A binder for this site has to cover a small hydrophobic patch while satisfying the arginines and lysine around it, whose positive charges are costly to bury without partners. The target is an HTH hxlR-type domain-containing protein from Agromyces, possibly just one domain of it. All structures and effects on binding here were computed by a predictive model, and none was measured.

Target: MPQPNAHSATAAAATDSAAAATASDSAATVSAAAATASSSEEARDVLAPDCPSRVVFERIGERWTMFVLLALERGGTLRFGELRERVGRVTPKVLTETLRALEADGLIVRRAFRDSPPRVEYSLTELGISLLDPIRAMREWAEAHVPEVLAARDRAAAPEHEQPRTPAVRN

Starting 84-residue minibinder: DEPIVRAMEQAVRNDDMVMLYDLGEEIVKREARARLVRAYLRALERARDGELADEIAKDFATEYLKIAKDPKVRALLERVRDSN

Here is the predicted structure of the unmutated complex.
């Protein structure tokens, strides 16, 4: 079996090294980002309570942020009602709060158009566009692994000795 | 009252649904009387997206009914909440 070094990284280490390479690649990616930081690396650790980047990370973690940004990626410039239709299942209150927060963080811009008819529309800023790269990676992971995640949920909900049944007891 | 009515008119003119929603929250916060409540509901009726405006009106009525005391205001809000 070839050693998993530079000249044999492709074939001989595929099974074990793929798992290790994936974990190492993820750790290396995080480490590389940290290594490009200045001497204030602790200030850039999102897990540190006073890290300035926490504001951005908390925004990304809000449920509706990803959906709004993805809707604007596809639609370009959208009115409130169009955004709500594309995002789906969001109340006017939650969408309003989300749009205000995204605008305040400079990720979207709200513009009034004086053309016929006059209207207010939303679009991504350059900063908002740059946030789509990590968001698309998360979407791609989710889309690729939905069957596995749902199967795990079904196993966790099933009785240990029986196949899944109607959930009358679990209502 | 006049500045908030002008803001309603501008929001309708611009199809500014965020502003229309925010104005409803301000009306609840002020505990506005029936005249201003009616003005708000009429502004929503003039919005371009009637279905969205109806939803905003019902949200507004639901929230204001939690604290509204004036029987005229309550009657207005109940009709809106209960409409189809």
């Amino acid at each position: 079996m070839p050693q998993p070094n530079a000249h044999s990284a492709t074939a001989a280490a595929a099974t074990d090294s793929a798992a290790a390479a994936t974990a190492s690649d993820s750790a290396a990616t995080v480490s590389a980002a940290a290594a490009t930081a200045s001497s204030s690396e602790e200030a850039r650790d999102v897990l540190a309570p006073d890290c300035p980047s926490r504001v951005v990370f908390e925004r990304i973690g809000e449920r509706w942020t990803m959906f709004v940004l993805l809707a604007l990626e596809r639609g370009g410039t959208l009115r409130f009602g169009e955004l709500r239709e594309r995002v789906g299942r969001v109340t006017p209150k939650v969408l309003t709060e989300t749009l205000r927060a995204l605008e305040a963080d400079g990720l979207i811009v709200r513009r009034a158009f004086r053309d016929s008819p006059p209207r207010v529309e939303y679009s991504l800023t350059e900063l908002g566009i740059s946030l789509l790269d990590p968001i698309r990676a998360m979407r791609e992971w989710a889309e690729a692994h939905v069957p596995e995640v749902l199967a795990a949920r079904d196993r966790a909900a099933a009785p240990e000795h029986e196949q899944p049944r109607t959930p009358a007891v679990r209502n | 009252d006049e500045p908030i009515v002008r803001a309603m008119e501008q929001a309708v003119r611009n199809d500014d649904m965020v502003m229309l929603y925010d104005l409803g929250e301000e009306i609840v916060k002020r505990e506005a009387r029936a005249r201003l409540v009616r003005a708000y509901l009429r502004a929503l009726e003039r919005a371009r997206d009637g279905e969205l405006a109806d939803e905003i009106a019902k949200d507004f009525a639901t929230e204001y009914l939690k604290i509204a005391k004036d029987p005229k205001v309550r009657a207005l809000l109940e009709r809106v909440r209960d409409s189809n």

The binder's helices 2 and 4 lay over the target's Phe80, Pro92 and Thr96, while its acidic residues paired with the target's Arg79, Arg84, Arg100 and Arg110. Each mutant was made from the baseline, meaning the best design so far. Mutated residues below are always the binder's, and the partners they touched are the target's.

The first mutant combined D22S and D59E. Asp22, in helix 2, had formed a salt bridge with Arg100, and Asp59, in helix 4, had only grazed Pro92. With these mutations, the binder was predicted to grip the target far better, and it became the baseline. Ser22 hydrogen-bonded to Arg100, while Glu59 rested against Pro92 and hydrogen-bonded to the backbone of Lys93. Glutamate's extra methylene probably supplied the reach, though either mutation could have driven the gain.

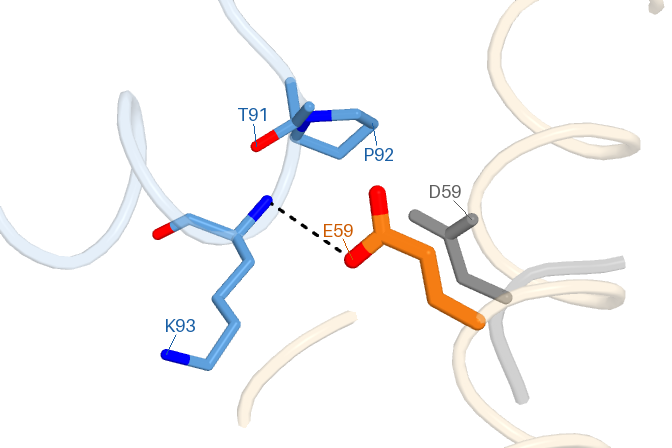
D59E beside target Thr91, Pro92 and Lys93, with the old side chain gray, the new one orange and the target's residues blue. Each close-up shows one of several predicted models, with close polar atoms joined by dashes; the text goes by what most predictions agree on, which may be fewer bonds.

Next came E25S and E55S. Glu25, in helix 2, had paired with Arg100 while sitting near the like-charged Glu97; Glu55, in helix 4, had paired with Arg84 and touched Pro92. What these produced was much weaker predicted binding. The model could not place the binder reliably, plausibly because short, neutral serines could replace neither salt bridge.

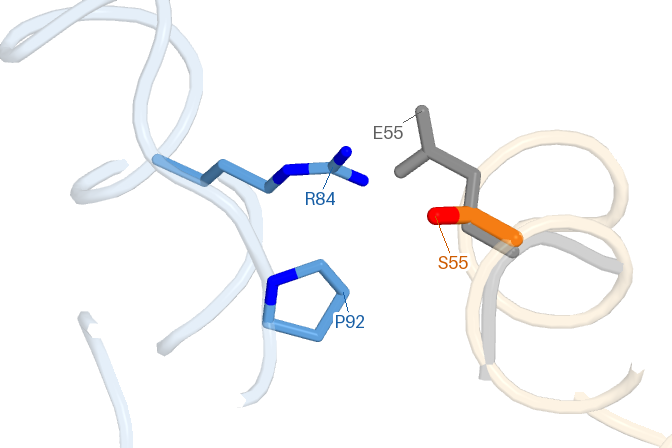
E55S with target Arg84 and Pro92.

E25Q and L52W altered that same Arg100 partner and a helix 4 leucine nestled against Phe80, Arg84 and Pro92. The complex was likely far looser than with the baseline. No dependable arrangement emerged. Glutamine lacks the charge, and tryptophan may have been too large for the leucine's niche.

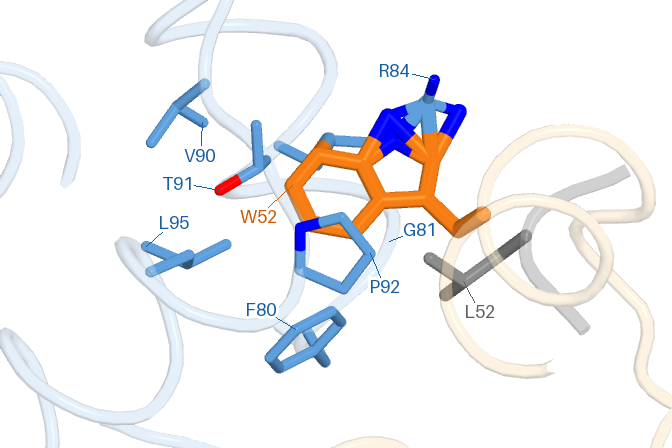
L52W amid target Phe80, Gly81, Arg84 and Pro92.

E25Q was also tried with D16F. The loop residue Asp16 had bridged to Arg110 and leaned on Val120, while Glu25 served Arg100. The prediction was that this binder may well bind much less avidly. Its position was uncertain, perhaps because both arginines lost their counter-charges.

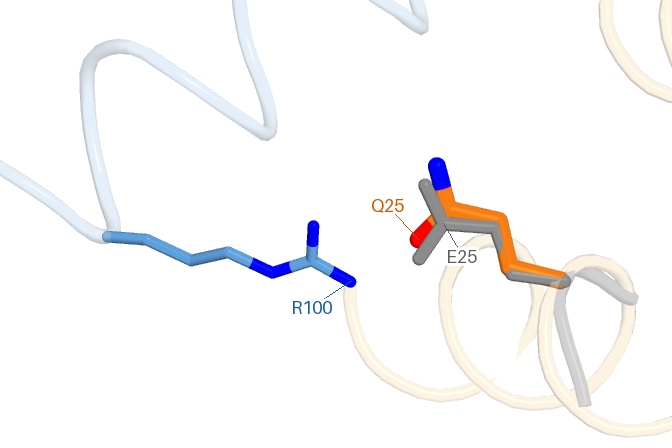
E25Q near target Arg100, with the mutant laid onto the earlier design's pose.

E55L and E59F replaced the helix 4 glutamates that flanked Pro92 and reached Arg84 and the Lys93 backbone, respectively. The modelled grip was far worse, and docking was unresolved. Extra hydrophobic surface apparently could not make up for the polar interactions.

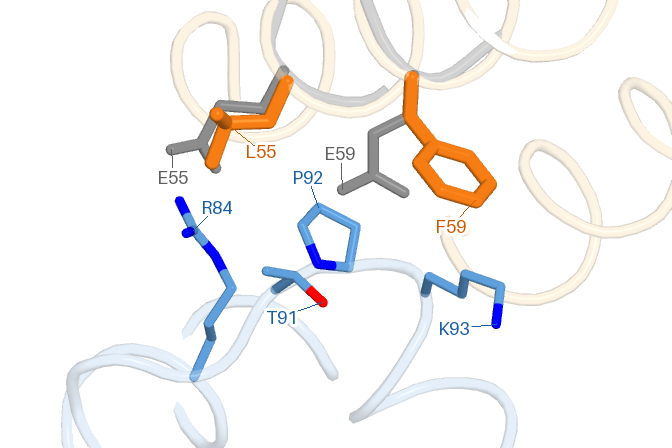
E55L and E59F, overlaid on the earlier pose, with target Arg84, Pro92 and Lys93.

Y21F and E59K changed Tyr21, which lay across Pro92, Lys93 and Thr96 from helix 2, and Glu59, beside Pro92 and Lys93. They produced much weaker computed binding, without a trustworthy complex. A lysine facing Lys93 could be repelled, and the cost of losing the tyrosine hydroxyl could not be separated from that.

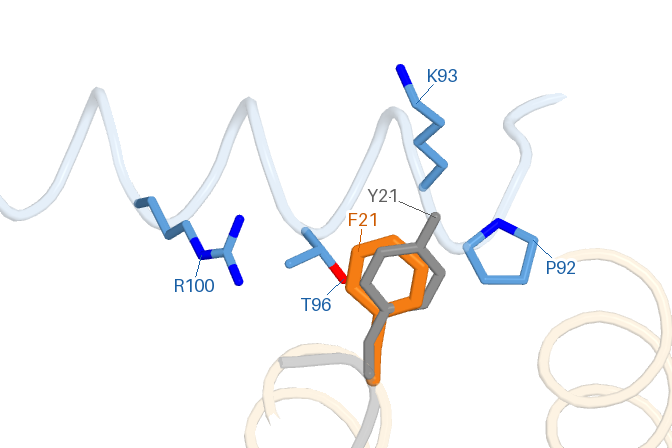
Y21F, overlaid on the earlier pose, with target Pro92, Lys93, Thr96 and Arg100.

D16I and S22Y replaced the aspartate at Arg110 and Val120 and the serine hydrogen-bonded to Arg100. The modelled complex was likely much looser than the baseline's and had no settled geometry. Isoleucine cannot form a salt bridge, and tyrosine may have crowded Arg100.

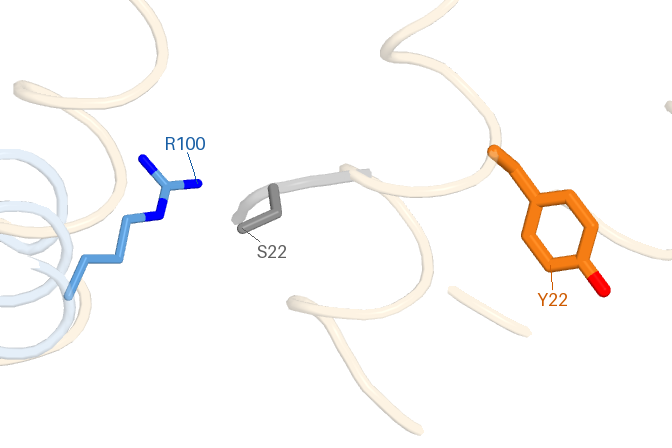
S22Y, overlaid on the earlier pose, beside target Arg100.

E25K and L52V reversed the charge between Glu97 and Arg100 and shortened the leucine touching Phe80, Arg84 and Pro92. This binder was expected to bind less avidly, so the baseline stood. Lys25 only brushed Glu97, and Val52 kept Phe80 and Arg84 but lost Pro92. Elsewhere, binder Val18 gained contact with Arg100, and Glu59 with Lys93. These gains seemingly did not repay the lost salt bridge and packing.

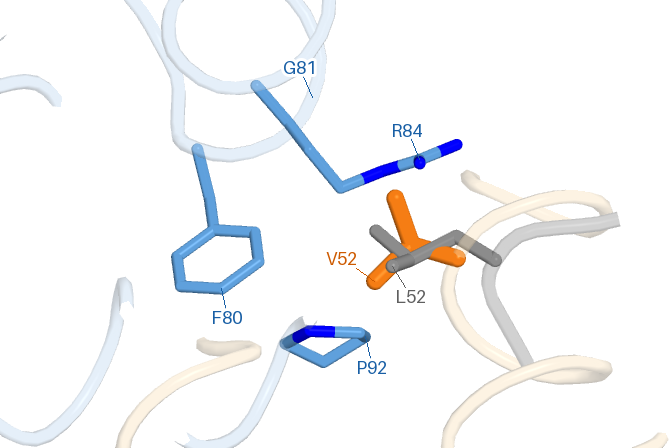
L52V with target Phe80, Gly81, Arg84 and Pro92.

D15W and E59M removed a loop aspartate paired with Arg79 and the glutamate at Pro92 and the Lys93 backbone. The predicted grip was far worse, with no reliable placement. Trading carboxylates for greasy side chains probably suited this basic rim poorly.

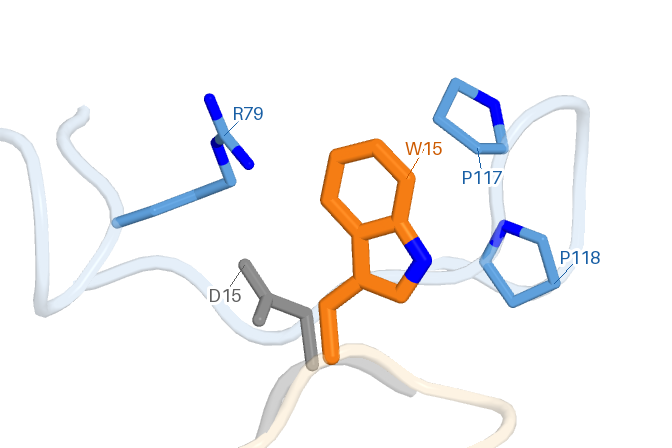
D15W, overlaid on the earlier pose, near target Arg79, Pro117 and Pro118.

Y21A and L52F changed residues on either side of Pro92, the tyrosine also covering Lys93 and Thr96, and the leucine Phe80 and Arg84. The result was much weaker predicted binding and an ill-defined complex. Alanine may have left a gap, while phenylalanine may have overfilled its space.

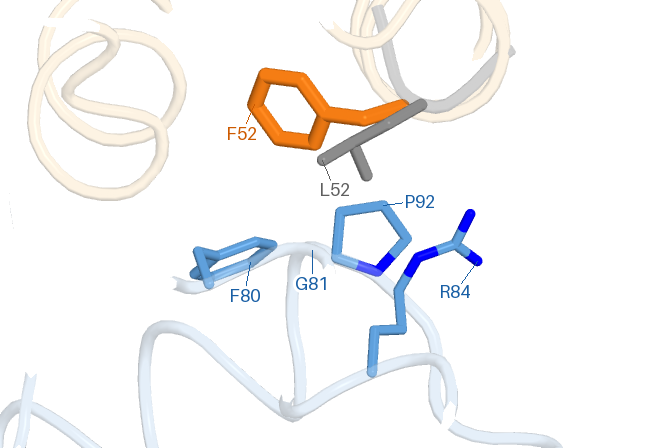
L52F, overlaid on the earlier pose, with target Phe80, Arg84 and Pro92.

L52T and D54E changed the leucine against Phe80, Arg84 and Pro92 and a helix 4 aspartate with no lasting target contact. The predicted complex was tighter than with the baseline, and both mutations were carried forward. Thr52 kept Phe80 and Pro92 and hydrogen-bonded to Arg84, Glu54 still had no steady partner, and binder Glu59 settled against Lys93. Threonine is about valine's size but offers the arginine a hydroxyl, making it the likelier contributor, though it was never tested alone.

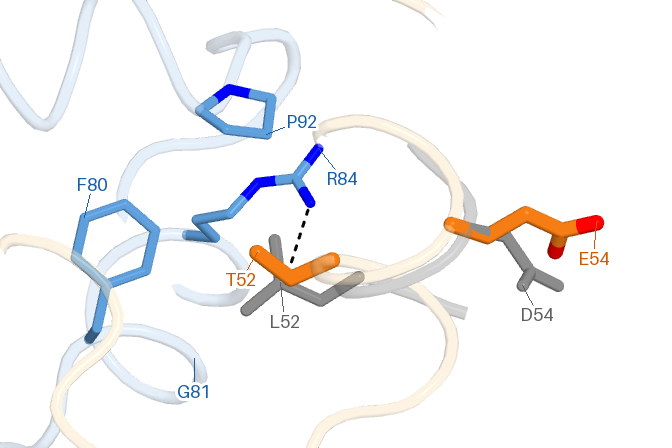
L52T and D54E with target Phe80, Gly81, Arg84 and Pro92.

On this new baseline, V18N and E59N replaced a helix 2 valine touching Phe80 and Thr96 and the glutamate lying against Lys93. In the model, the binder bound far less avidly and found no convincing position. Asparagine would be a poor match for the hydrophobic patch, and at 59 it gave up both length and charge.

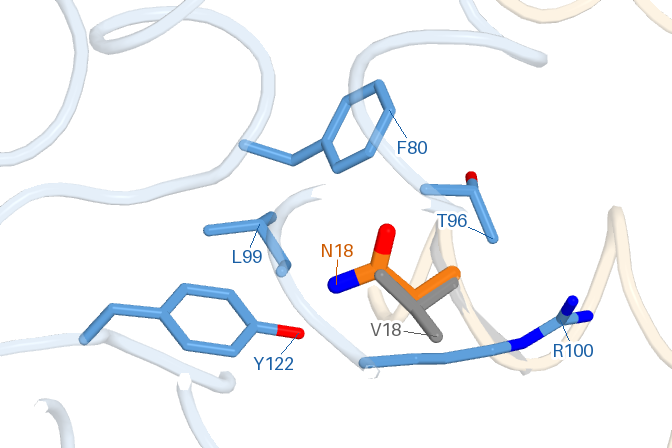
V18N, overlaid on the earlier pose, with target Phe80, Thr96, Leu99 and Arg100.

D49A and E59A trimmed a loop aspartate that skimmed Gly81 and the glutamate against Lys93. This binder was predicted to grip far worse. Neither alanine held a target contact, binder Asp15 lost its bridge to Arg79, and binder Arg48 ended up near the target's like-charged Arg119. Removing acids may have disturbed the fit beyond the mutated sites.

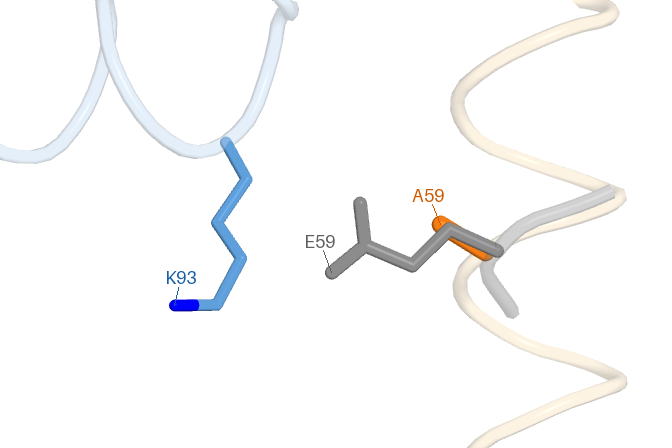
E59A beside target Lys93.

V18H and E25L altered the valine on Phe80 and Thr96 and the glutamate paired with Arg100. They produced much weaker modelled binding, with the docking left in doubt. Histidine was perhaps too bulky and polar for the patch, and leucine offered Arg100 no charge.

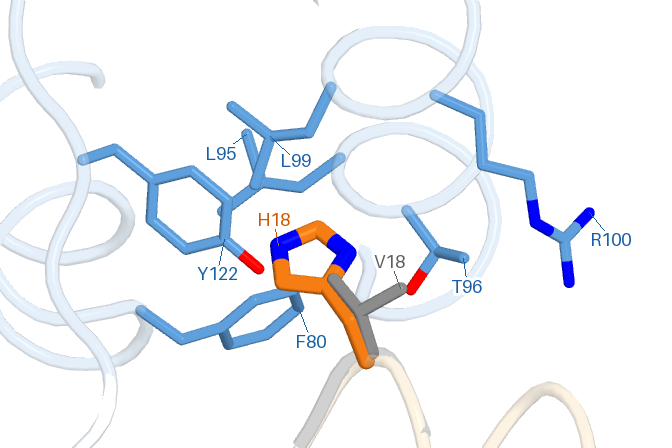
V18H, overlaid on the earlier pose, with target Phe80, Thr96, Leu99 and Arg100.

N14H and I56L changed a helix 1 asparagine, whose backbone hydrogen-bonded to that of Val120, and a helix 4 isoleucine touching Pro92. The computed complex was likely looser than the baseline's. His14 kept the backbone bond and added contact with Pro118 and Arg119, and Leu56 still touched Pro92, so the contacts did not explain the decline.

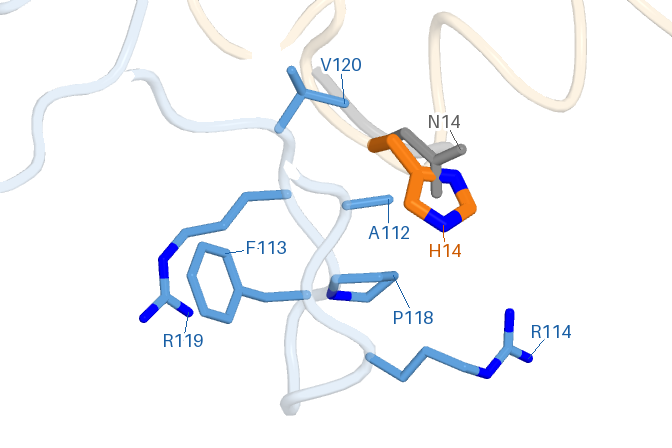
N14H with target Pro118, Arg119 and Val120.

S22K and E25K replaced the serine hydrogen-bonded to Arg100 and the glutamate bridged to it. This binder was expected to bind much less avidly, and it could not be docked with confidence. Lysines crowded around an arginine would presumably repel it.

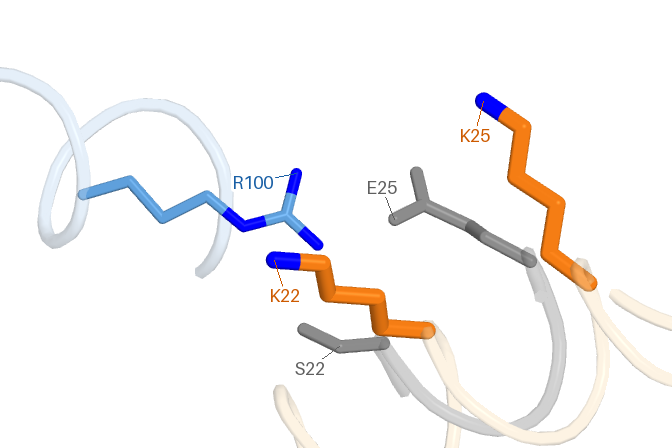
S22K and E25K, overlaid on the earlier pose, around target Arg100.

D16L and E25A removed the acid at Arg110 and Val120 and the acid at Arg100. The predicted grip was far worse, with no clear binding mode. As with D16F and E25Q, stranding both arginines was the likely cause.

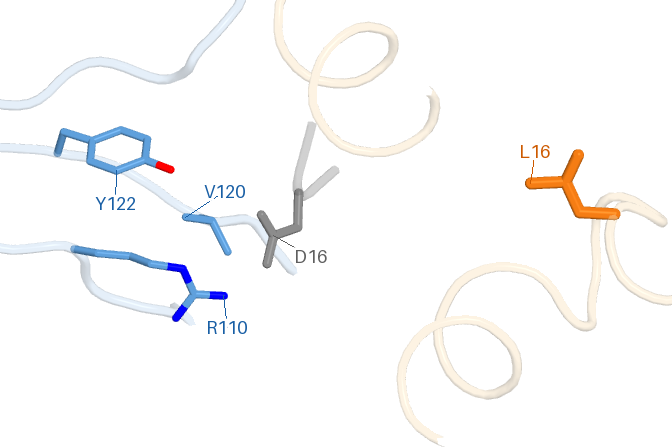
D16L, overlaid on the earlier pose, with target Arg110, Val120 and Tyr122.

Y21R and T52D replaced the tyrosine over Lys93 and Thr96 and the threonine that touched Phe80 and Pro92 and hydrogen-bonded to Arg84. They produced much weaker predicted binding and no credible placement. Arginine could have been repelled by Lys93, and aspartate, despite Arg84 nearby, would have pressed a charge against the hydrophobic patch.

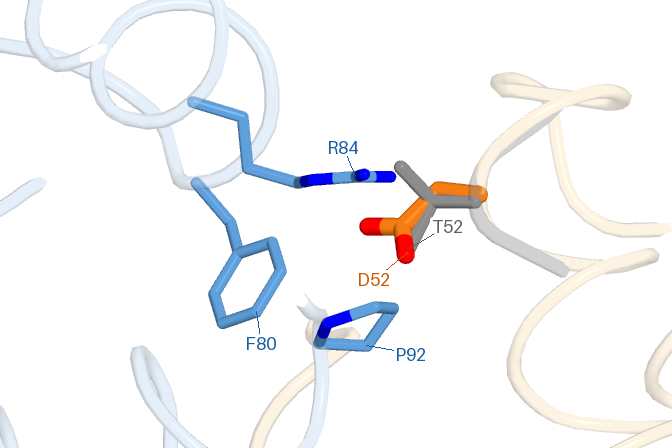
T52D, overlaid on the earlier pose, with target Phe80, Arg84 and Pro92.

The best design overall carried D22S, L52T, D54E and D59E. It had a confidently modelled interface and was predicted to bind far better than the starting design.

Final sequence: DEPIVRAMEQAVRNDDMVMLYSLGEEIVKREARARLVRAYLRALERARDGETAEEIAKEFATEYLKIAKDPKVRALLERVRDSN

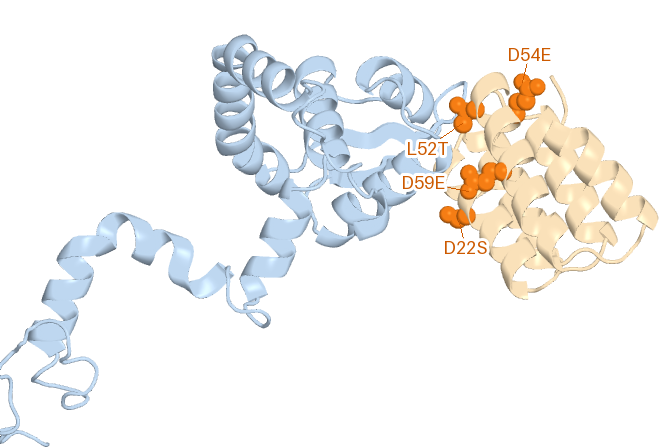
The whole final complex, with the target pale blue, the binder pale orange and the side chains that differ from the start as orange spheres.

The predictions favored a snug hydrophobic center, with binder Met17 and Val18 on target Phe80, Tyr21 across Lys93 and Thr96, and Ile56 on Pro92. Binder position 52 did best with a small threonine, which could touch Phe80 and Pro92 while hydrogen-bonding to Arg84. At the edge, the binder's Asn14 and Arg48 hydrogen-bonded to the target backbone at Val120 and Pro118.

Around that center, they favored acids facing the target's basic residues: Asp15 for Arg79, Asp16 for Arg110, Glu25 for Arg100, Glu55 for Arg84 and Glu59 beside Lys93, with a small neutral serine at 22 also serving Arg100. Because mutations came in pairs, the individual assignments remain inferences. The predictions argued against neutralizing those acids, putting positive charge near target Lys93 or Arg100, placing polar side chains at binder position 18, or forcing aromatic rings into 22 and 52.